Mutating a minibinder against a Micrococcaceae acyl-CoA thioesterase

The target is an acyl-CoA thioesterase from Micrococcaceae, a type of enzyme that hydrolyzes acyl-CoA thioesters. The site spans an exposed strand edge, a neighboring helix, and a second strand that leads into a loop. The binder has 74 residues. Every structure and outcome here comes from prediction, with nothing measured at the bench.

Target sequence: MPERFEMLIPLRWSDQDVNGHINNARIVTLMEEARVRWLNIKAAADGLDSFRCPKVVASLNVEYKKPVSYEDELKLVLDISRVGNGSFTVRHTGIQEGATVFTGTTVVVPLDPESNRPRKLTAAETAYLARYAETAPVAS

Starting binder: SFLRENLPRFAAIAEKYGFEMSVELTDGGIYLVEFEKDGKTYAAEVSERNAAKMNEDSFAVLEDYAESELRELN

Backbone model:
Amino acid sequence: MPERFEMLIPLRWSDQDVNGHINNARIVTLMEEARVRWLNIKAAADGLDSFRCPKVVASLNVEYKKPVSYEDELKLVLDISRVGNGSFTVRHTGIQEGATVFTGTTVVVPLDPESNRPRKLTAAETAYLARYAETAPVAS
Amino acid sequence: SFLRENLPRFAAIAEKYGFEMSVELTDGGIYLVEFEKDGKTYAAEVSERNAAKMNEDSFAVLEDYAESELRELN
Repeated sequence: MPERFEMLIPLRWSDQDVNGHINNARIVTLMEEARVRWLNIKAAADGLDSFRCPKVVASLNVEYKKPVSYEDELKLVLDISRVGNGSFTVRHTGIQEGATVFTGTTVVVPLDPESNRPRKLTAAETAYLARYAETAPVAS
Repeated sequence: SFLRENLPRFAAIAEKYGFEMSVELTDGGIYLVEFEKDGKTYAAEVSERNAAKMNEDSFAVLEDYAESELRELN
């Protein structure tokens, strides 16, 4: 079974729109927070600290399946759908009351912290991400 | 920031494929660059911290992805 990164999201009343639903820009922010907690913090605690580097998201897609309610607990589940030579795709699944309320994917490109240029994934990084992949990573 | 100075390059790609572009700095400190045409959407994101560190090479990655994605969605 592939690993998954999970976190419970502390929603704020002020994150609501006029209909009592969490706005889409806030969901993007929550997705980024989850990636930081996974890749910059948990991965380092697991012995891989090279993801404590600058990153850009070259592609972001969010599919909103149900409105996200402030009054219900939101869980984010992250896994890996693709590992390339110099990028990887993170899949985010938002869950409330046992149902998927959104899915989101990001193509993440790590940068060299000294040059701020795109860099290749290391073998250690590729192996770490593969632990979280439901499908075989794309070999490069 | 390099990102802000070069937003016109994103706008040119949007115009090329007939997409409307918007840029938002979210409450969480993320620049969100969105493209929309007839219900089809694509976005790129860069945190303020990473935007401050961007250079031509890192911007070009975003530009290449935007070009490819908008072409496919068009």

Mutations are always in the binder. Each mutant is built on and compared with the reference, the best design so far, which is initially the starting binder.

The first mutant, A43G with A44P, ranks lower than the reference. A43, in the third strand, forms a backbone hydrogen bond with target L60 and packs against it, while loop residue A44 only grazes target V57 and A58. Glycine loosens a backbone and proline constrains it, which may disturb the pairing here, but the model finds no reliable pose to check.

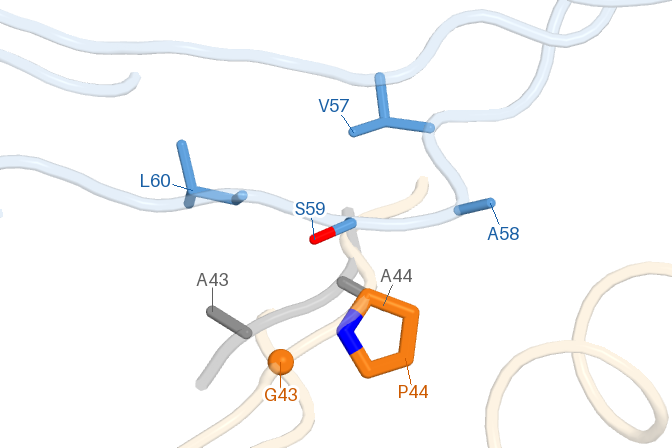
A43G and A44P near target V57 to L60, with old side chains gray, new ones orange and target residues blue. Throughout, dashed lines are the polar contacts of just the one model drawn; the text follows the consensus of the predictions, so the two can differ.

E45Y with S58F is predicted to impair binding severely. E45, in the fourth strand, forms a salt bridge with target R35, pairs its backbone with target V57 and packs on that residue. S58, in the third helix, rests on target L111. Placement becomes uncertain, plausibly because tyrosine cannot supply the charge and both rings need extra room.

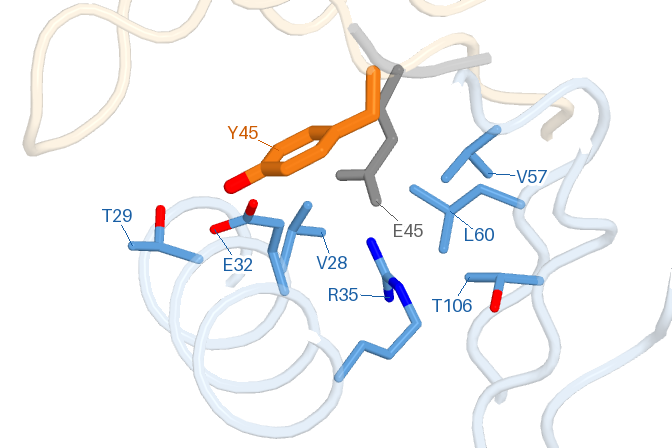
E45Y laid onto the reference pose, near target E32, R35 and V57.

A43P with Y65W ranks far lower. Proline has no amide hydrogen, so it could break the strand pairing with target L60. Y65, in the third helix, lies against target A58 and V107, where tryptophan may be too large. No dependable pose emerges to separate these explanations.

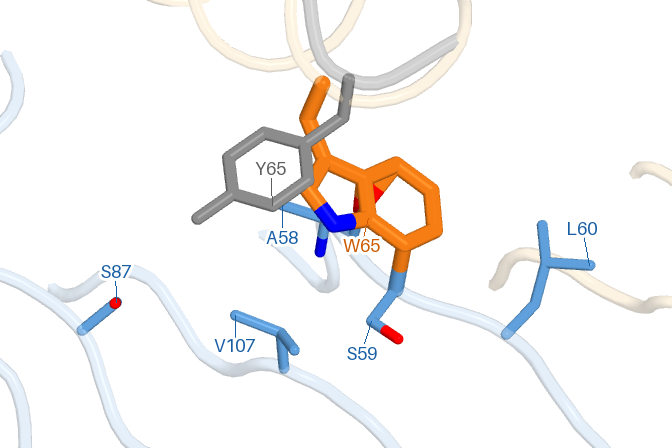
Y65W near target A58, S59 and V107.

Combining E45W and L62Q is predicted to destabilize the complex greatly, and the binder has no clear placement. Tryptophan gives up the charge that pairs with target R35. L62, in the third helix, covers target V56 and A58, a nonpolar patch that probably suits leucine better than a polar amide.

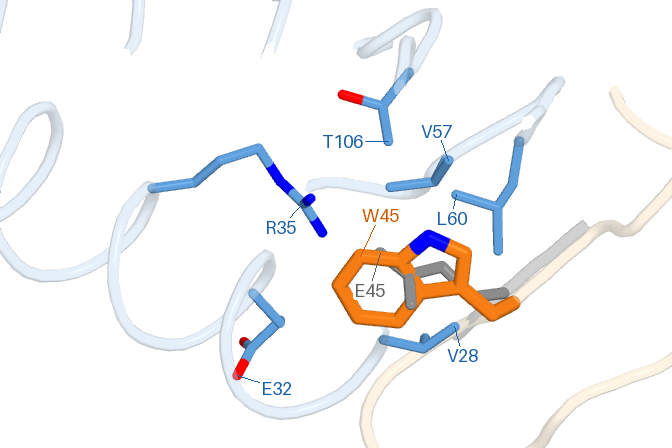
E45W laid onto the reference pose, near target R35 and V57.

E45R with Y65R underperforms by a wide margin in silico. The first arginine would face the positive charge of target R35, and the second replaces the ring on target A58 and V107 with a charged chain. Either could explain why the model cannot settle on a pose.

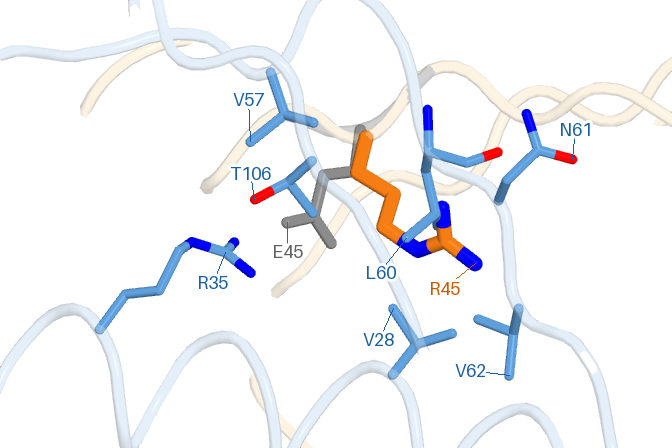
E45R laid onto the reference pose, near target R35, V57 and L60.

Y42R with N55L is predicted to diminish binding sharply. Y42, in the third strand, hydrogen-bonds to the backbone of target A58 and packs on target S59. N55, in a loop, hydrogen-bonds to the backbone of target S115 and N116. Leucine's side chain cannot make such bonds and arginine has a different shape from tyrosine, though the new pose is too uncertain to confirm either loss.

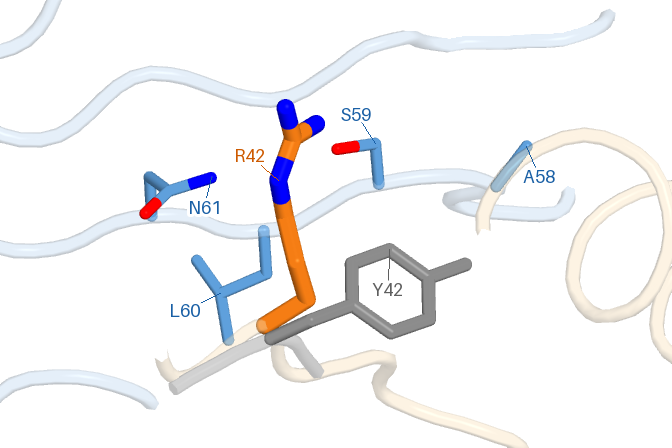
Y42R laid onto the reference pose, near target A58 to N61.

The pair L32F and E45P ranks far below the reference, without a trustworthy pose. L32, in the second strand, packs on target V28, and phenylalanine may crowd it. Proline at 45 removes both the carboxylate and the backbone amide hydrogen, so it threatens the links to target R35 and V57 together.

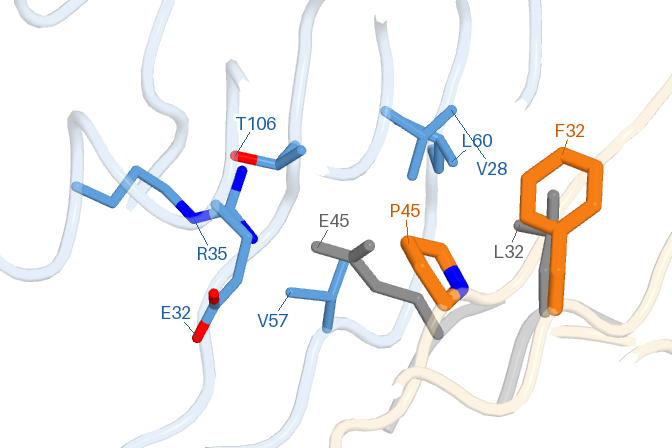
E45P and L32F laid onto the reference pose, near target V28, R35 and V57.

Y42F with L62D is predicted to impair binding heavily. Phenylalanine lacks the hydroxyl that can bond to the backbone of target A58, and aspartate would bring a charge onto target V56 and A58. Burying an unpaired charge is costly, which may be why no convincing complex forms.

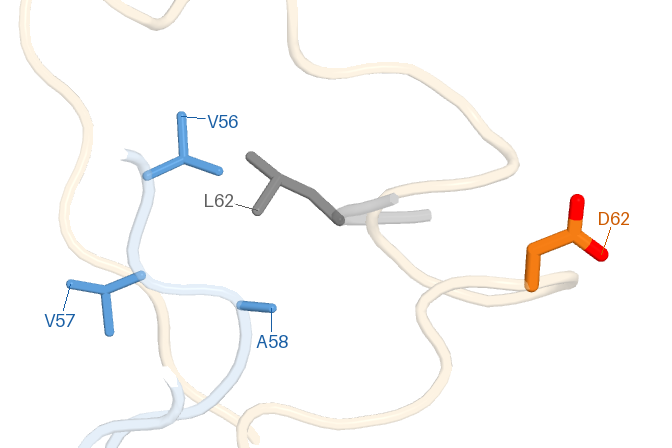
L62D laid onto the reference pose, near target V56, V57 and A58.

A44Y with D57T also ranks far lower. Tyrosine adds bulk where alanine just brushes the target strand. D57, in the third helix, packs on target R117 and forms a salt bridge with it, which neutral threonine cannot do. With the pose unresolved, crowding and lost charge both remain possible causes.

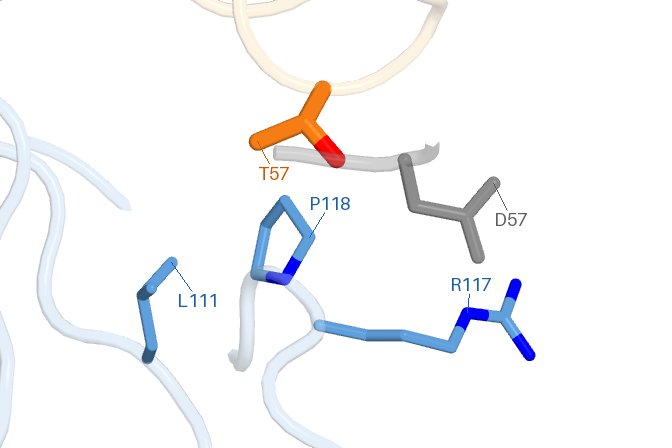
D57T near target L111, R117 and P118.

L32I with Y65R underperforms in silico, and the binder adopts a different pose. I32 has no lasting contact in place of the old one with target V28. R65 leaves target A58 and V107, hydrogen-bonds to the backbone of target P10, packs on target P10 and R12, and forms a salt bridge with target E33. It also sits close to the like charge of R12. These new contacts apparently do not make up for the original arrangement.

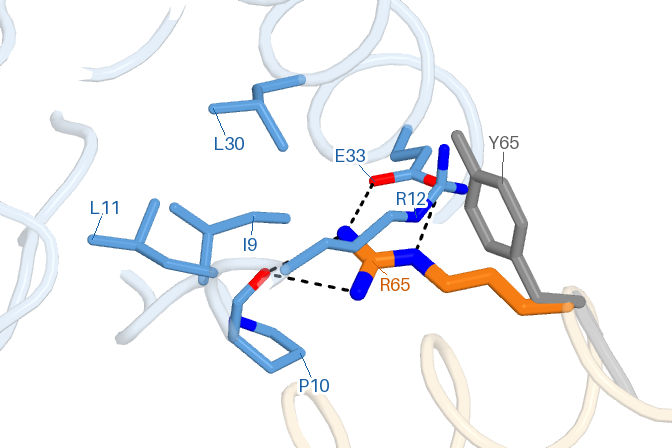
Y65R near target P10, R12 and E33, with the old binder laid onto the new pose.

Y42F with K53Q is predicted to diminish binding. The hydroxyl at 42 is again missing, and glutamine shortens and neutralizes K53, which packs on target P54 from the second helix. Both changes are modest, yet the model loses confidence in the pose, and the contacts do not say which matters.

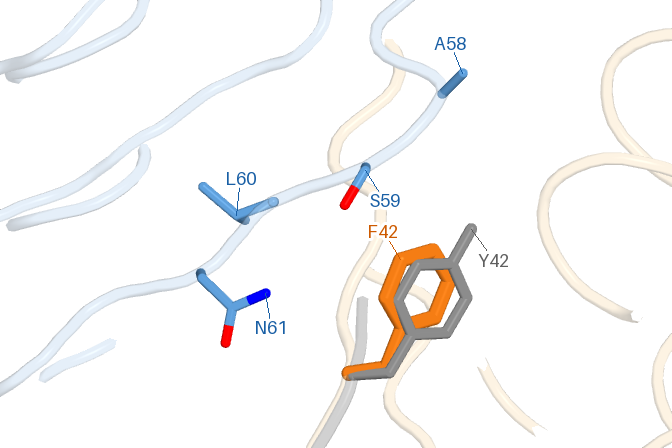
Y42F laid onto the reference pose, near target A58 to N61.

T26Q with E45D ranks lower. In the first strand, position 26 trades a hydrogen bond to target T29 for packing on target A25. D45 keeps the backbone bond and packing with target V57, but loses the salt bridge to target R35 and lies near the negative target E32. Aspartate seems too short to reach the arginine, although the lost bond at 26 may also count.

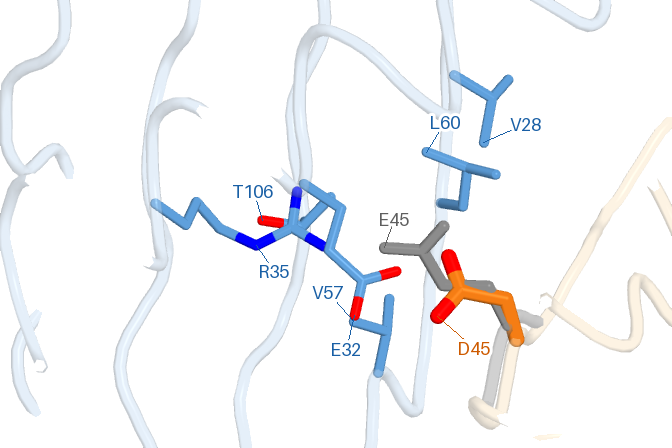
E45D near target E32, R35 and V57.

T41I with D57I is predicted to destabilize the complex strongly. T41, in the third strand, makes only glancing contact with target N61, whereas D57 holds the salt bridge to target R117. Isoleucine offers neither neighbor a polar partner, a possible reason that the binder's position is left undetermined.

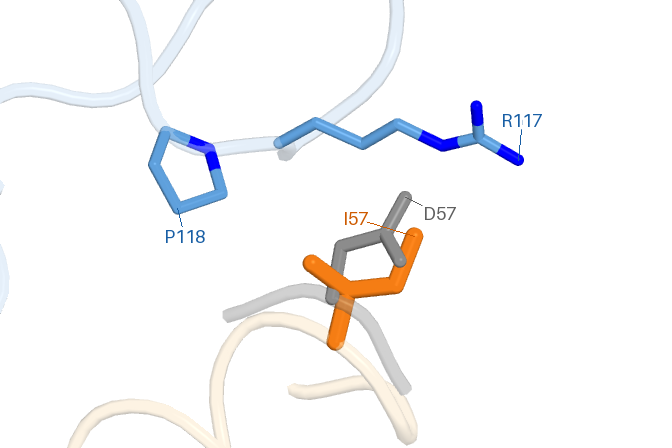
D57I near target R117 and P118.

I30L with A43G is predicted to improve binding. In the second strand, I30 packs on target T29 and E32, and leucine keeps these contacts while also reaching target V28. G43 loses the packing on target L60 but retains the backbone hydrogen bond. Leucine may fit the helix surface better, though neither mutation is tested alone. This mutant becomes the reference.

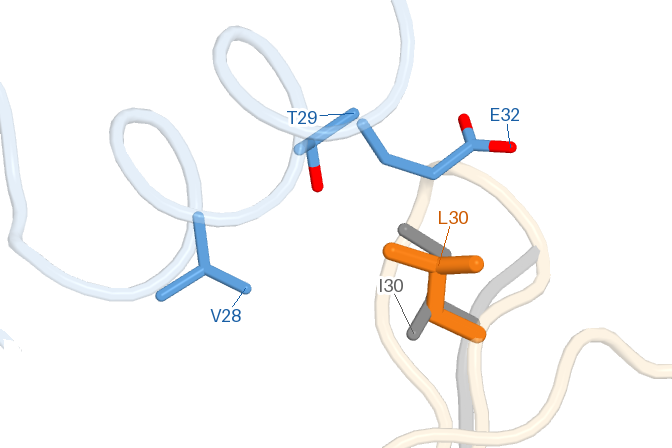
I30L near target V28, T29 and E32.

Y42F with E45D ranks far below the new reference and has no credible pose. It removes the hydroxyl directed at target A58 and shortens the acid that meets target R35. Losing both polar links could leave too little to hold the binder along the strand.

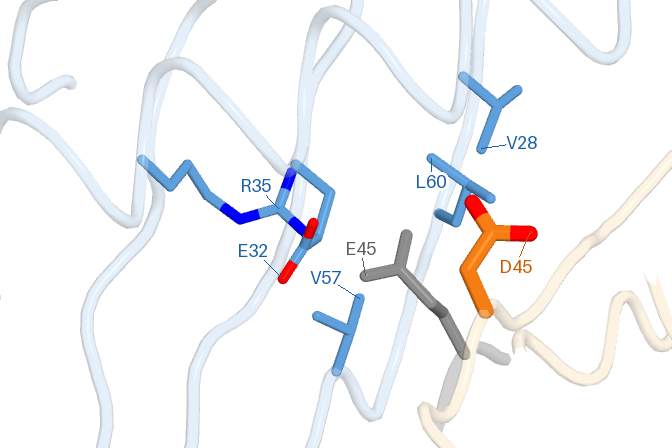
E45D laid onto the reference pose, near target E32, R35 and V57.

A44P with A60K is predicted to boost binding greatly. P44 only skims target V57, A58 and now S59, and position 60, in the third helix, has no steady target contact as either alanine or lysine. The changes appear elsewhere. Binder T41 gains a backbone hydrogen bond to target N61, binder Y42 leaves target A58 and S59 to pack on N61, and binder Y65 gains packing on S59. Binder N50 no longer packs on target P54.

Proline may shape the backbone so that strand pairing extends further, but lysine's share is unknown. G43 and P44 together ranked lower in the first mutant, so their effect seems to depend on L30, K60 or both. This mutant is now the reference.

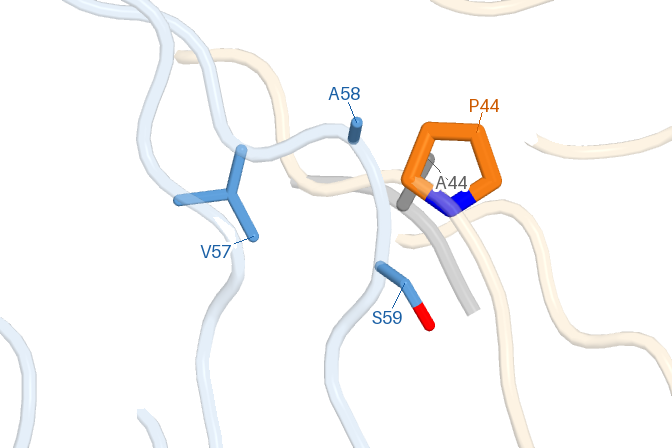
A44P near target V57, A58 and S59.

E45P with D57K is predicted to impair binding drastically. In the reference, E45 still engages target R35 and V57 despite lying near target E32, and D57 pairs with target R117. Proline removes one acid and lysine reverses the other's charge, which likely accounts for the lack of a well-defined pose.

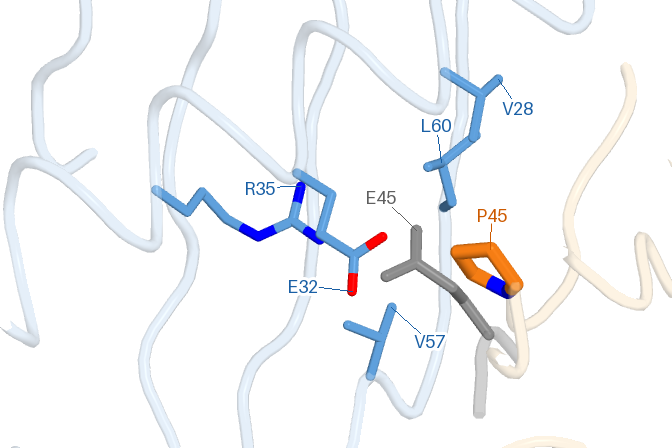
E45P near target E32, R35 and V57.

Y42F with E45R ranks lower, with the binder in another pose. F42 packs on target P10 and R12 instead of N61. R45 abandons target R35 and V57 to pack along target Y70 to E73, with a hydrogen bond to Y70 and a salt bridge to E71. Repulsion from R35 may favor the move toward this acidic stretch.

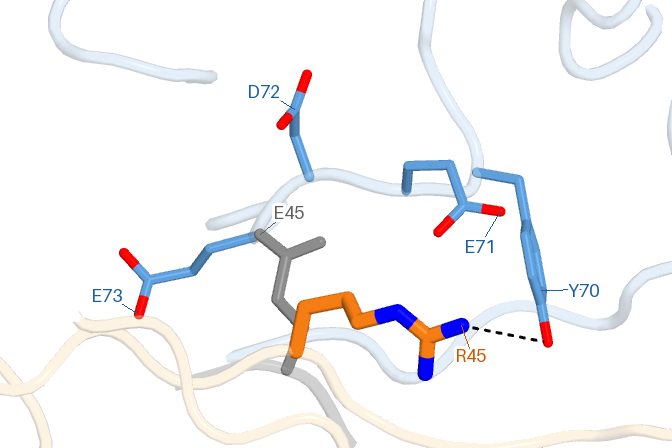
E45R near target Y70 to E73, with the old binder laid onto the new pose.

The best design overall carries I30L, A43G, A44P and A60K. It ranks far higher than the starting binder, and its interface is predicted with confidence.

Final binder: SFLRENLPRFAAIAEKYGFEMSVELTDGGLYLVEFEKDGKTYGPEVSERNAAKMNEDSFKVLEDYAESELRELN

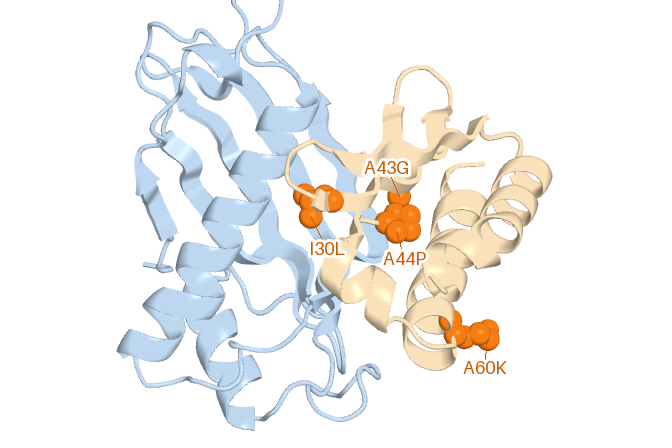
The final complex, with the target pale blue, the binder pale orange and side chains that differ from the start as orange spheres.

Since mutations always come in pairs, preferences at single positions are inferences. The predictions favor a binder that pairs with the target's strand edge, through backbone bonds from binder T41, G43 and E45 to target N61, L60 and V57. They favor glutamate at binder 45 for target R35 and aspartate at binder 57 for target R117. Every mutant that replaces either ranks lower, even with aspartate at 45. Binder K40 adds a salt bridge to target E63, and binder N55 bonds to the backbone of target S115 and N116.

The favored packing uses aliphatic side chains: binder L30 and L32 on target E32 and V28, binder V46 and L62 around target V56, and binder V61 on target V109 and P118. Tyrosine is preferred at binder 42 and 65, beside target N61 and over target A58, S59 and V107. Glycine at 43 and proline at 44 are favored in the company of L30 and K60. The predictions argue against proline at 43 or 45, positive charges facing target R35 or R117, polar side chains at 62, and larger rings at 44, 58 or 65.